# Refining an antibody Fv against the Csac_0995 ACT domain

The starting design is an antibody Fv that sits across a helix and the neighbouring strands of its target, the ACT domain of the UPF0735 protein Csac_0995 from Caldicellulosiruptor saccharolyticus. Every structure here is computed, and every effect comes from comparing predicted interfaces, not from measurement.

Target: TLALVLQDVPGILSKILNIISDTNANILTINQNIPLGGIATVTISIRTSDMTKSVKELIQEIERVDGVKKIEILGR

Starting design: VH: QVQLQQWGAGLLKPSETLSLTCAVYGVSLSKYFWYWIRQPPGKGLEWIGEIFVGVNANYNPSLKSRVTISVDTSKNQFSLKLSSVTAADTAVYYCARSDSYIGGKVTFPLDIWGQGTMVTVSS VL: DIQMTQSPSSLSASVGDRVTITCRASQSIFDDLNWYQQKPGKAPKLLIYAASSLQSGVPSRFSGSGSGTDFTLTISSLQPEDFATYYCQQDDKVPDTFGQGTKLEIK

Predicted structure:
Amino acid sequence: TLALVLQDVPGILSKILNIISDTNANILTINQNIPLGGIATVTISIRTSDMTKSVKELIQEIERVDGVKKIEILGR
Amino acid sequence: QVQLQQWGAGLLKPSETLSLTCAVYGVSLSKYFWYWIRQPPGKGLEWIGEIFVGVNANYNPSLKSRVTISVDTSKNQFSLKLSSVTAADTAVYYCARSDSYIGGKVTFPLDIWGQGTMVTVSS
Amino acid sequence: DIQMTQSPSSLSASVGDRVTITCRASQSIFDDLNWYQQKPGKAPKLLIYAASSLQSGVPSRFSGSGSGTDFTLTISSLQPEDFATYYCQQDDKVPDTFGQGTKLEIK
């Protein structure tokens, strides 16, 4: 189980979720805080065992979406 | 200061299993990617594989059938095993870390390296 | 696998020279390119990440440029401590791959 912590501008979460889904990652939870200054923190927990790409490749693809300010990953 | 200290047997016979350990000081294993890289004498660098805690390791396809990278979070250590070694596996082996959470651009540069362990596989 | 080709393989230069080393990827790696310096008997040291970002503690005479497939490391005024082997590395696709190295020697 892996948690992605994102900082993004509003309106791009659907693109991010599509990218995750296209890798066959299993999305377990989504938690989004109220945006401050137009930037939201989103925590997405995923199961990675069935992914068709590496986690690094997933993170790089998400980072390339316009509006993603920061992405971190946390184990467990 | 983040430091990586590595150890393991430096002389092996063909068919034995190479086993190296990297101890991590100054940070938790759980926040970073951890790597093994090797360099045959006088040659360039070869990526062996990577691991992130809680995620299956990724390995160089050229080595995948023989390599295992493991973590021990209780000791803040990660390890390399490479089975069925031959002379071609003679190299300096490095552990390394990437720290790459930089706004708007994510790469996984190897910003901290262990000192290296020379492993010689005798004939 | 993404092949990384460095040019030149070796280079002789004098203290004070401007030195340029290039790295070409076999397919686009965006800006996912890192540069390392390695001295004999030592582990590599990160110089540049994300094609052009200078690592903390690295002198400003080092700079990186490029995107896509063609990348350049520049040393603006060569110092005695800069004689070493330089490697590029892509981290866009698994497995990560390194260039074959460029040995920079004193003339």
């Amino acid at each position: 189980t892996l948690a992605l912590v994102l900082q993004d501008v509003p309106g791009i979460l659907s693109k991010i979720l599509n990218i995750i889904s296209d890798t066959n990652a299993n999305i377990l939870t989504i938690n989004q805080n109220i945006p401050l200054g137009g930037i939201a923190t989103v925590t997405i927990s995923i199961r990675t065992s069935d992914m068709t790409k590496s986690v690094k490749e997933l993170i790089q693809e998400i980072e390339r979406v316009d509006g993603v300010k920061k992405i971190e990953i946390l184990g467990r | 200061q983040v430091q990586l200290q590595q150890w393991g047997a430096g002389l092996l016979k063909p068919s034995e299993t190479l086993s190296l350990t990297c101890a991590v000081y100054g940070v938790s294993l759980s926040k970073y990617f951890w790597y093994w890289i090797r360099q045959p004498p006088g040659k360039g660098l070869e990526w062996i594989g990577e691991i992130f805690v809680g995620v299956n390791a990724n390995y160089n396809p050229s080595l995948k059938s023989r390599v295992t990278i493991s973590v021990d979070t209780s000791k803040n250590q990660f390890s390399l095993k490479l089975s069925s070694v031959t002379a071609a596996d003679t190299a300096v082996y490095y552990c390394a870390r990437s720290d790459s959470y930089i706004g708007g651009k994510v790469t996984f540069p190897l910003d901290i390296w262990g000192q290296g362990t020379m492993v010689t596989v005798s004939s | 696998d993404i092949q990384m080709t460095q040019s030149p393989s070796s280079l002789s230069a004098s203290v004070g020279d401007r030195v340029t080393i290039t790295c070409r990827a076999s397919q686009s790696i965006f800006d996912d390119l890192n540069w390392y310096q390695q001295k004999p008997g030592k582990a590599p040291k990160l110089l540049i990440y994300a094609a052009s970002s200078l690592q903390s503690g690295v002198p400003s005479r080092f700079s990186g440029s490029g995107s896509g497939t063609d990348f350049t490391l520049t040393i603006s005024s060569l110092q005695p401590e800069d004689f070493a082997t330089y490697y590029c590395q892509q981290d866009d696709k698994v497995p990560d791959t390194f260039g074959q190295g460029t040995k920079l020697e004193i003339k």

Numbering runs sequentially along each chain. Binder residues are marked VH or VL, and unmarked residues are the target's.

At the centre is target K56, which lies against VH F33 and VH F108, hydrogen-bonds to VH Y35, and forms salt bridges with VH E50 and VL D96. To one side, VH F52 covers L2 and I73. Along the helix, VH V106 meets I59 and E63, while VL D32 and VL D92 pair with R64. This is our first working design.

## Step 1

VH F33Y+V55I+F108Y enlarges three contact residues. VH F33 rests on K56 and I73, VH V55 on target L2 and V55, and VH F108 on K56 and Q60. The edits yield a binder predicted to grip far less firmly than the working design, and they are dropped. The model cannot place this variant reliably. The added hydroxyls may crowd K56, but no edit can be singled out.

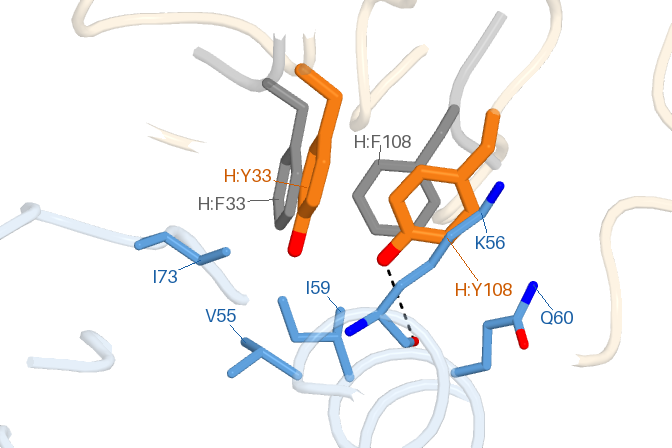
VH F108Y+F33Y near target K56, Q60 and I73, with old side chains gray, new ones orange and target residues blue. In every panel, a dashed line is a polar contact in that particular model; the description keeps to bonds found in a majority of the models.

## Step 2

Next come VH K31G+G104R+V106A and VL F30Y. VH K31 and VH G104 have no stable contacts, VH V106 touches I59 and bonds to E63 through its backbone, and VL F30 lies against R64. For this variant the predicted affinity improves, and it becomes the working design.

VH A106 keeps the backbone bond, and VL Y30 stays on R64. VH G31 grazes G75, and VH R104 just reaches E63. A positive charge near that glutamate may help, as may a smaller residue against the helix, but the credit cannot be divided.

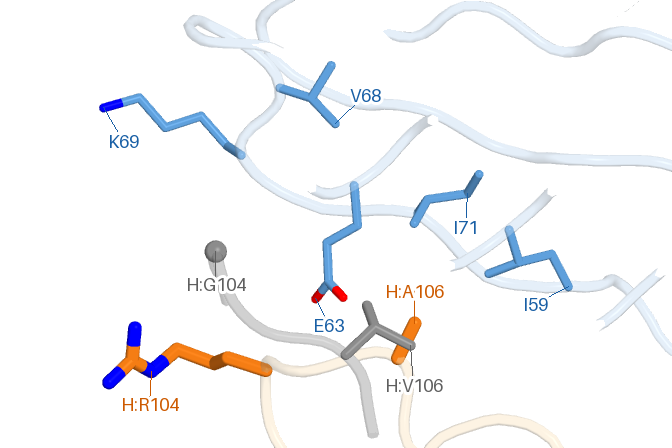
VH V106A+G104R with target I59, E63, K69 and I71.

## Step 3

The edits are VH V55E+G103E and VL D32Y. VH V55 touches target L2 and V55, VH G103 has no regular partner, and VL D32 forms a salt bridge with R64. Afterwards the binder is predicted to hold on more tightly than the working design, and all three edits are carried forward.

VH E55 still lies against L2 and adds a hydrogen bond to T48, while VH E103 makes no lasting contact. VL Y32 spreads over Q60 and R64, hydrogen-bonding to the Q60 backbone and to R64. VH A106 gains a backbone bond to Q60, although VL D91 loses a bond to Q60 and VL D92 its bridge to R64. Packing combined with hydrogen bonds seems to outweigh the lost ion pairs.

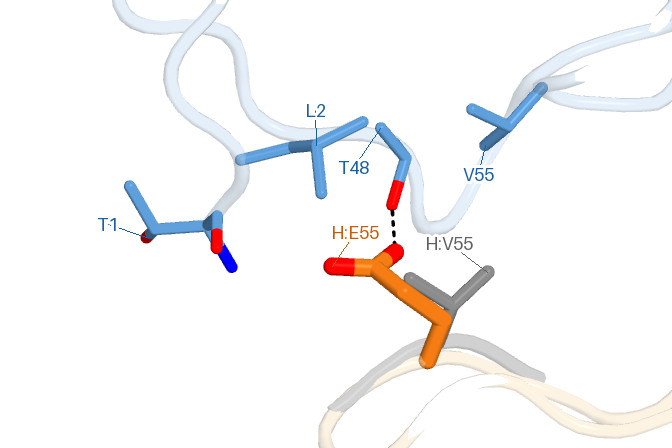
VH V55E among target T1, L2, T48 and V55.

## Step 4

Here we have VH F33Y+I102A+A106L and VL Y30F. VH F33 contacts K56 and I73, VH I102 brushes I71, VH A106 sits against Q60 and E63, and VL Y30 against R64. Predicted affinity decreases sharply relative to the working design, which stays. No dependable binding geometry emerges. Leucine may be too bulky where the loop backbone meets the helix, though VH F33Y, shared with step 1, is also suspect.

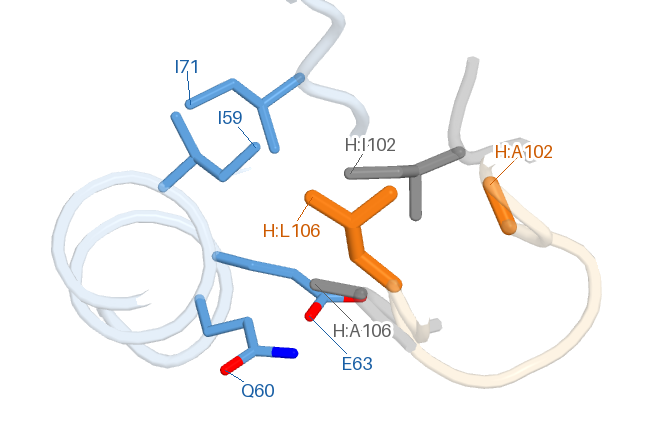
VH A106L+I102A beside target I59, Q60, E63 and I71.

## Step 5

VH G31K+R104G and VL Y30F+Y32D restore four starting residues. VH G31 and VH R104 lightly touch G75 and E63 respectively; both VL tyrosines lie on R64, and VL Y32 also holds Q60. Against the working design, the variant ranks lower for predicted binding and is set aside.

VL D32 regains its bridge to R64 but gives up Q60, and VL F30 stays on R64. New VH contacts with K70, I71 and R76 do not make up the difference. Losing VL Y32 is a plausible cause.

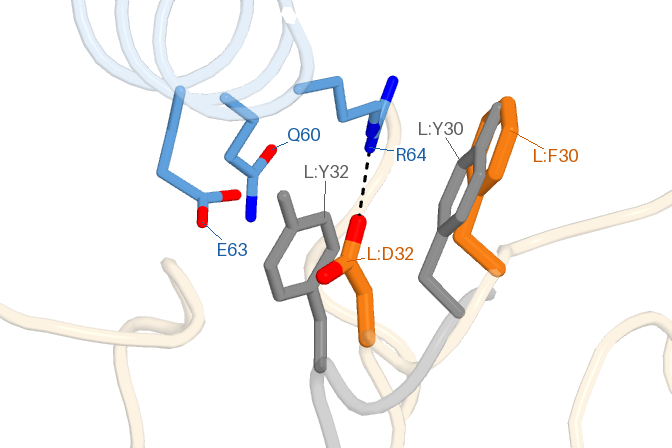
VL Y32D+Y30F with target Q60, E63 and R64.

## Step 6

This step combines VH S100I+A106G with VL V94I+D96N. VH S100 touches I73, VH A106 meets Q60 and E63, the VL V94 backbone bonds to E57, and VL D96 pairs with K56. The resulting binder is expected to grip much less firmly and is not kept. Its placement is too uncertain to read contacts from. Neutralising a partner of K56 could be costly, as could a more flexible loop.

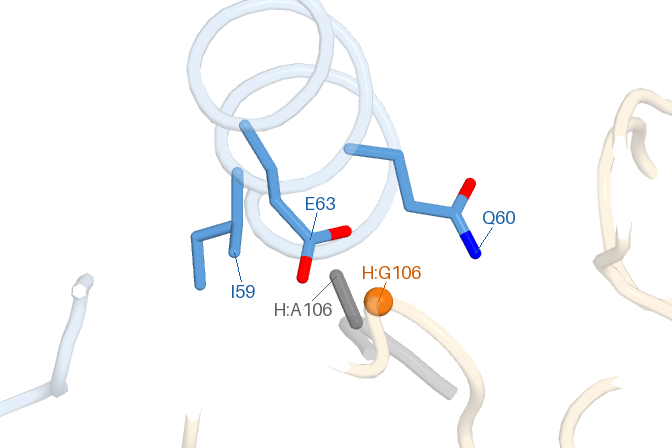
VH A106G next to target I59, Q60 and E63.

## Step 7

VH T107W comes with VL Y30F+D91E. VH T107 skims Q60, VL Y30 rests on R64, and VL D91 bonds to Q60 through its backbone. Computed affinity declines steeply, so the working design stands.

The tryptophan finds no stable partner, while both edited VL residues keep their contacts. Elsewhere, VH S100 leaves I73, VH Y101 trades K70 for the I73 backbone, and VL D92 again pairs with R64. The large ring may be distorting CDR-H3, though the contacts do not clearly explain so large a loss.

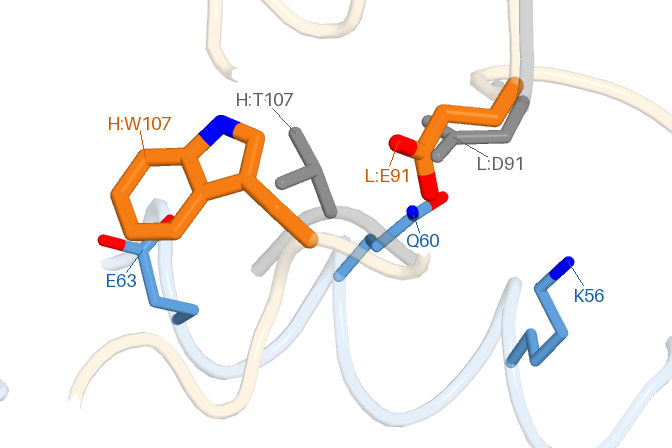
VL D91E and VH T107W near target K56, Q60 and E63.

## Step 8

The edits are VH Y35N+F108I and VL Y30R. VH Y35 hydrogen-bonds to K56, VH F108 covers K56, I59 and Q60, and VL Y30 leans on R64. After these edits the modelled binder holds on far more loosely than the working design and is discarded. The model settles on no clear complex. Removing two rings around K56 probably hurts, and the new arginine may repel R64.

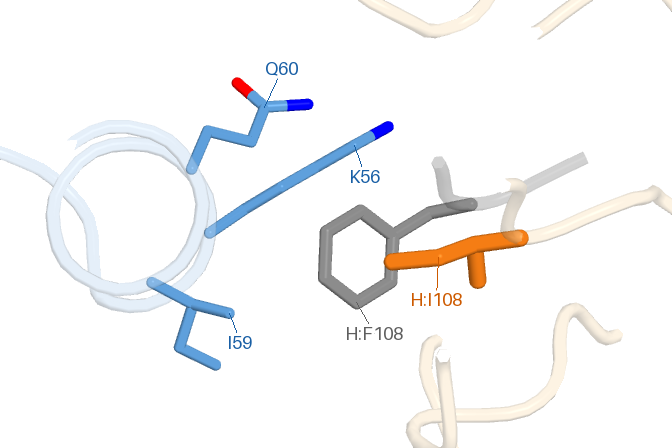
VH F108I with target K56, I59 and Q60.

## Step 9

VL D92H is made alone, at an aspartate that only brushes E57, Q60 and R64. Predicted affinity increases over the working design, and this variant takes its place.

The histidine hydrogen-bonds to Q60, and VL D91 recovers a bond to the same glutamine. VL K93 now lies against E57 and forms a salt bridge with it, while VL V94 loses its backbone bond there. The gain belongs to this edit, probably because swapping a little-used acid for a Q60 partner seats CDR-L3 better.

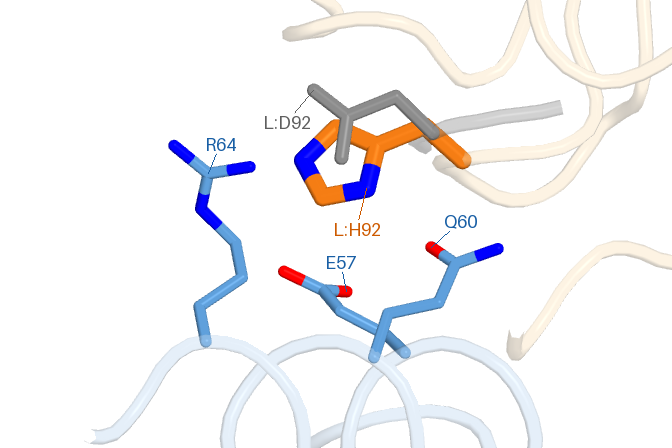
VL D92H beside target E57, Q60 and R64.

## Step 10

Next are VH G31R+F108W and VL Y32F. VH G31 grazes G75 and R76, and VH F108 lies on K56 and Q60. VL Y32 covers Q60 and R64, now hydrogen-bonding to E63 and the Q60 backbone. Compared with the working design, the variant ranks lower for modelled binding and is dropped.

VH R31 has no lasting contact, and VH W108 additionally reaches I59. VL F32 keeps the packing but lacks the hydrogen bonds. That suggests the hydroxyl matters, although tryptophan's bulk may also carry a cost.

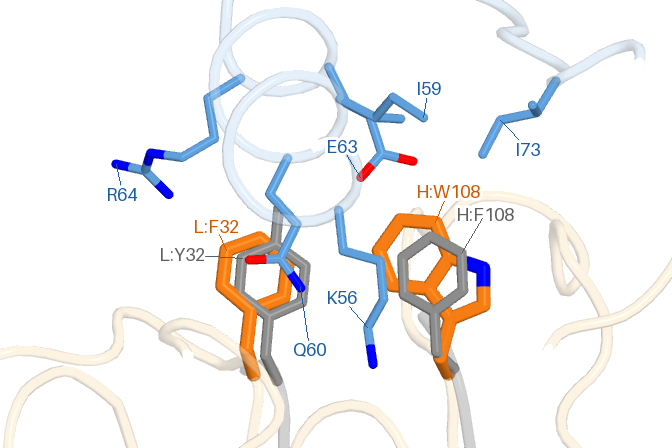
VH F108W and VL Y32F with target K56, I59, Q60, E63 and R64.

## Step 11

VH E55V+A106N and VL Y32N alter three hydrogen-bonding positions. VH E55 engages L2 and T48, VH A106 fits against I59, Q60 and E63, and VL Y32 spans Q60, E63 and R64. They yield a binder predicted to grip far less firmly, and the working design is unchanged.

VH V55 touches only target V55. VH N106 loses I59 and the backbone bond to E63, and VL N32 retains just a bond to Q60. The loss probably reflects thinner contact at several sites.

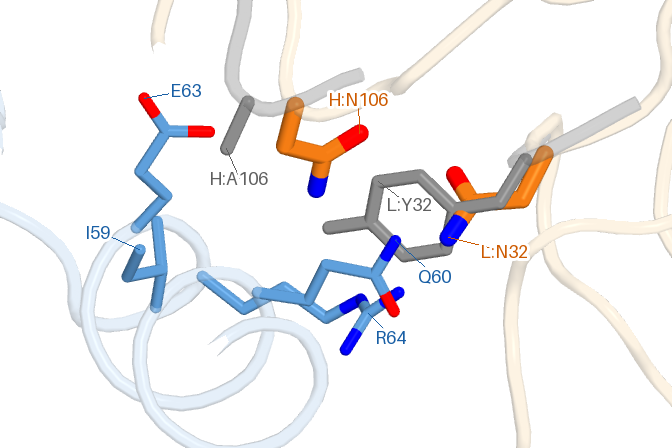
VH A106N and VL Y32N near target I59, Q60, E63 and R64.

## Step 12

Here VH F52L+K105S joins VL H92D+V94I. VH F52 covers L2 and I73, VL H92 bonds to Q60, and VH K105 and VL V94 skim E63 and S54 respectively. Predicted affinity declines greatly, and the edits are not kept.

VH L52 reaches I73 but not L2, and VL D92 only brushes Q60. VH A106 also loses its backbone bond to E63. The smaller hydrophobe and the reversal of step 9 are the likeliest causes.

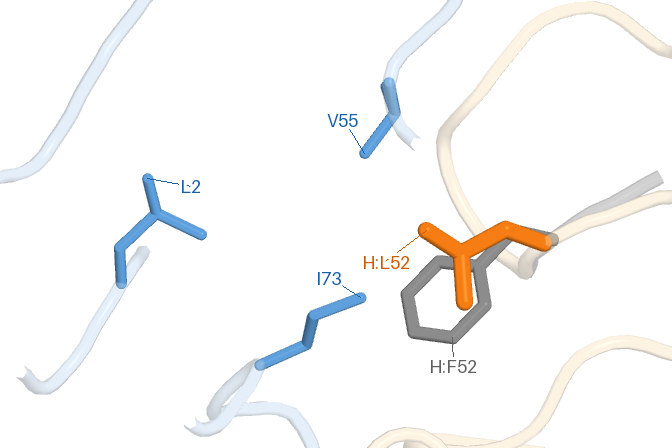
VH F52L with target L2, V55 and I73.

## Step 13

The edits are VH G31Y+E55A+S100G+K105Q. In that order, the old residues graze G75 and R76, engage L2 and T48, rest on I73, and brush E63. Afterwards the binder is expected to hold on more loosely than the working design, which stays.

VH Y31 finds L74, and VH G100 bonds backbone to backbone with I73. However, VH A55 touches T48 without a hydrogen bond, VH A106 loses its bond to E63, and VL Y32 loses its bond to Q60. The new contacts apparently do not repay those losses.

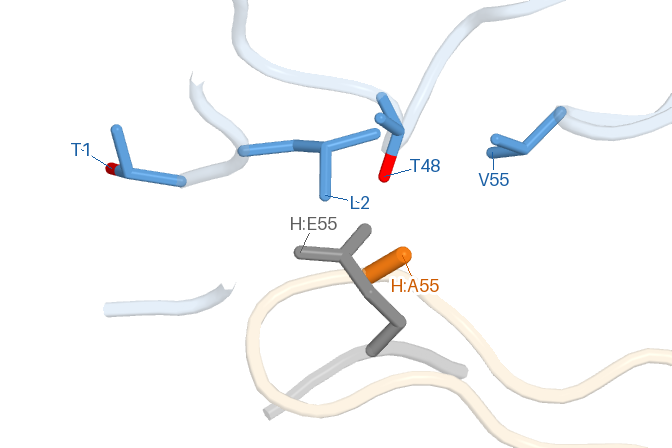
VH E55A among target T1, L2, T48 and V55.

## Step 14

VL Y32D, on its own, replaces the tyrosine that covers Q60 and R64 and bonds to E63 and the Q60 backbone. Computed affinity decreases sharply relative to the working design, and the edit is rejected.

The aspartate makes only a salt bridge with R64. VL H92 lets go of Q60, and VL K93 loses its bridge to E57. This isolates the tyrosine's value, and suggests that it both holds the helix and supports neighbouring CDR-L3.

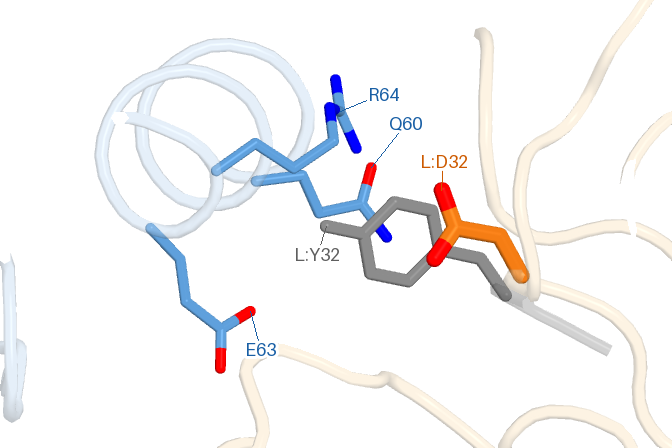
VL Y32D beside target Q60, E63 and R64.

## Step 15

VH N58E is combined with VL Y32D+H92G. VH N58 just reaches S54, VL Y32 spans Q60, E63 and R64, and VL H92 bonds to Q60. Benchmarked against the working design, the variant ranks far lower for predicted binding and is dropped.

VH E58 settles against S54, VL D32 pairs with R64, and VL G92 makes only glancing contacts. Given step 14, losing the tyrosine could explain the result by itself.

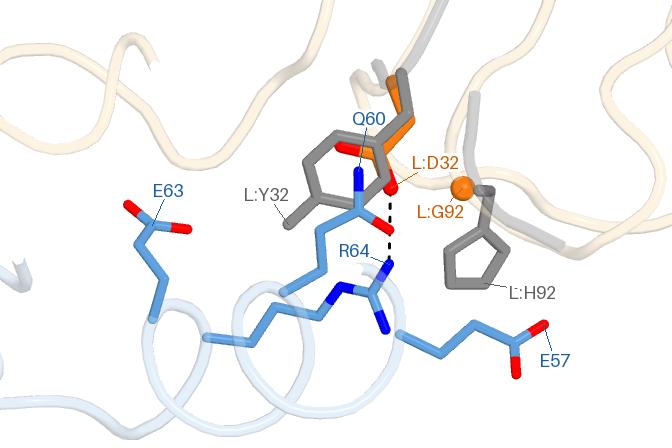
VL Y32D+H92G with target E57, Q60, E63 and R64.

## Step 16

VH F108D puts an acid in place of the ring lying on K56 and Q60. It yields a binder predicted to grip far less firmly, so the phenylalanine stays. The model offers no trustworthy arrangement of the complex. K56 already has two acidic partners, and probably needs nonpolar cover here more than another charge.

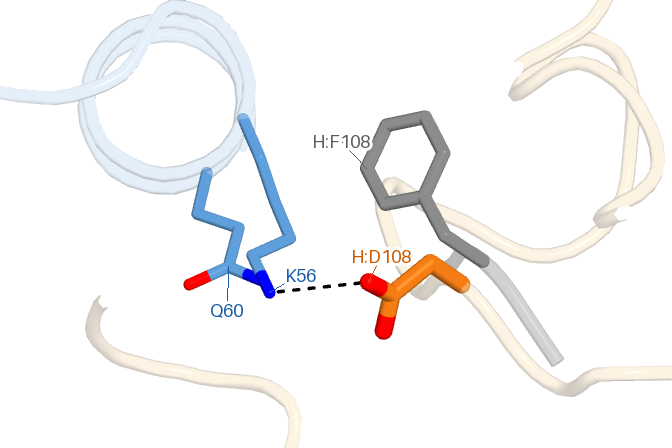
VH F108D next to target K56 and Q60.

## Step 17

VH Y101F removes the hydroxyl from a tyrosine that hydrogen-bonds to K70 and lies against K70 and E72. Predicted affinity holds about steady, and the working design is retained. The phenylalanine keeps E72 and loses K70, so the K70 contact seems to contribute little.

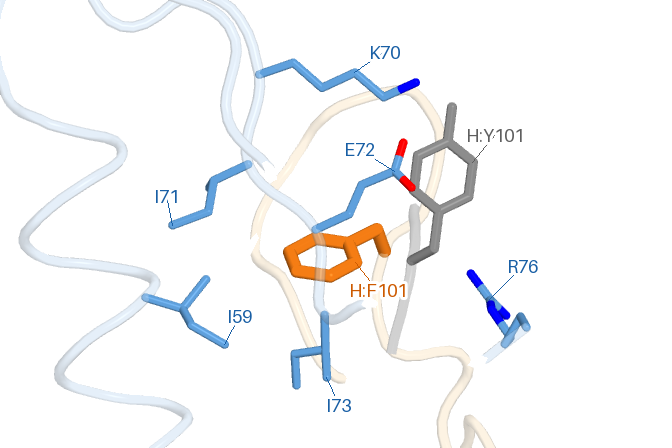
VH Y101F near target K70, E72, I73 and R76.

## The final design and what the target wants

The best design is the one from step 9, carrying VH K31G+V55E+G103E+G104R+V106A and VL F30Y+D32Y+D92H. It ranks far above the start for predicted binding, with moderate confidence in its modelled interface.

Final design: VH: QVQLQQWGAGLLKPSETLSLTCAVYGVSLSGYFWYWIRQPPGKGLEWIGEIFVGENANYNPSLKSRVTISVDTSKNQFSLKLSSVTAADTAVYYCARSDSYIERKATFPLDIWGQGTMVTVSS VL: DIQMTQSPSSLSASVGDRVTITCRASQSIYDYLNWYQQKPGKAPKLLIYAASSLQSGVPSRFSGSGSGTDFTLTISSLQPEDFATYYCQQDHKVPDTFGQGTKLEIK

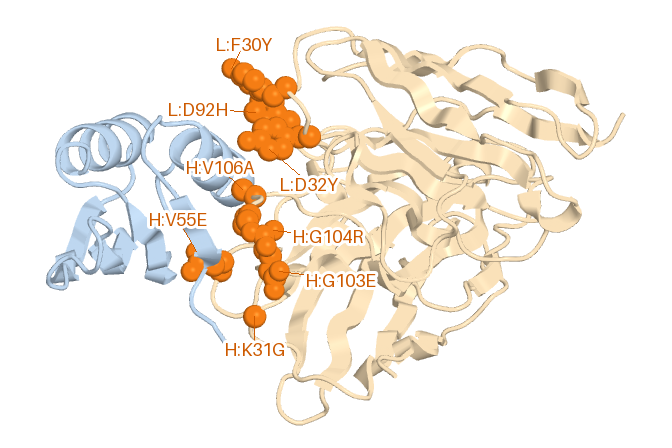
The whole final complex, target pale blue and binder pale orange, with side chains that differ from the start as orange spheres.

The predictions favor enclosing K56 with aromatic rings (VH F33, VH Y35, VH F108) and acids (VH E50, VL D96). Only VH F108 is tested alone, but every variant that edits this group fares worse.

Along Q60, E63 and R64, they favor packing and hydrogen bonds over salt bridges to the arginine. VL Y32 and VL H92 have the clearest support, each from a single edit. A small alanine at VH 106, its backbone bonded to the helix, also fits, though it is never tested alone.

On the other flank, combined edits point to phenylalanine at VH 52 over L2 and I73, and glutamate at VH 55 reaching T48. The hydroxyl of VH Y101 appears optional.

The predictions argue against aspartate at VL 32, VL 92 or VH 108, however inviting the nearby positive charges look. More tentatively, they disfavor tyrosine at VH 33 and added bulk at VH 106 or VH 107.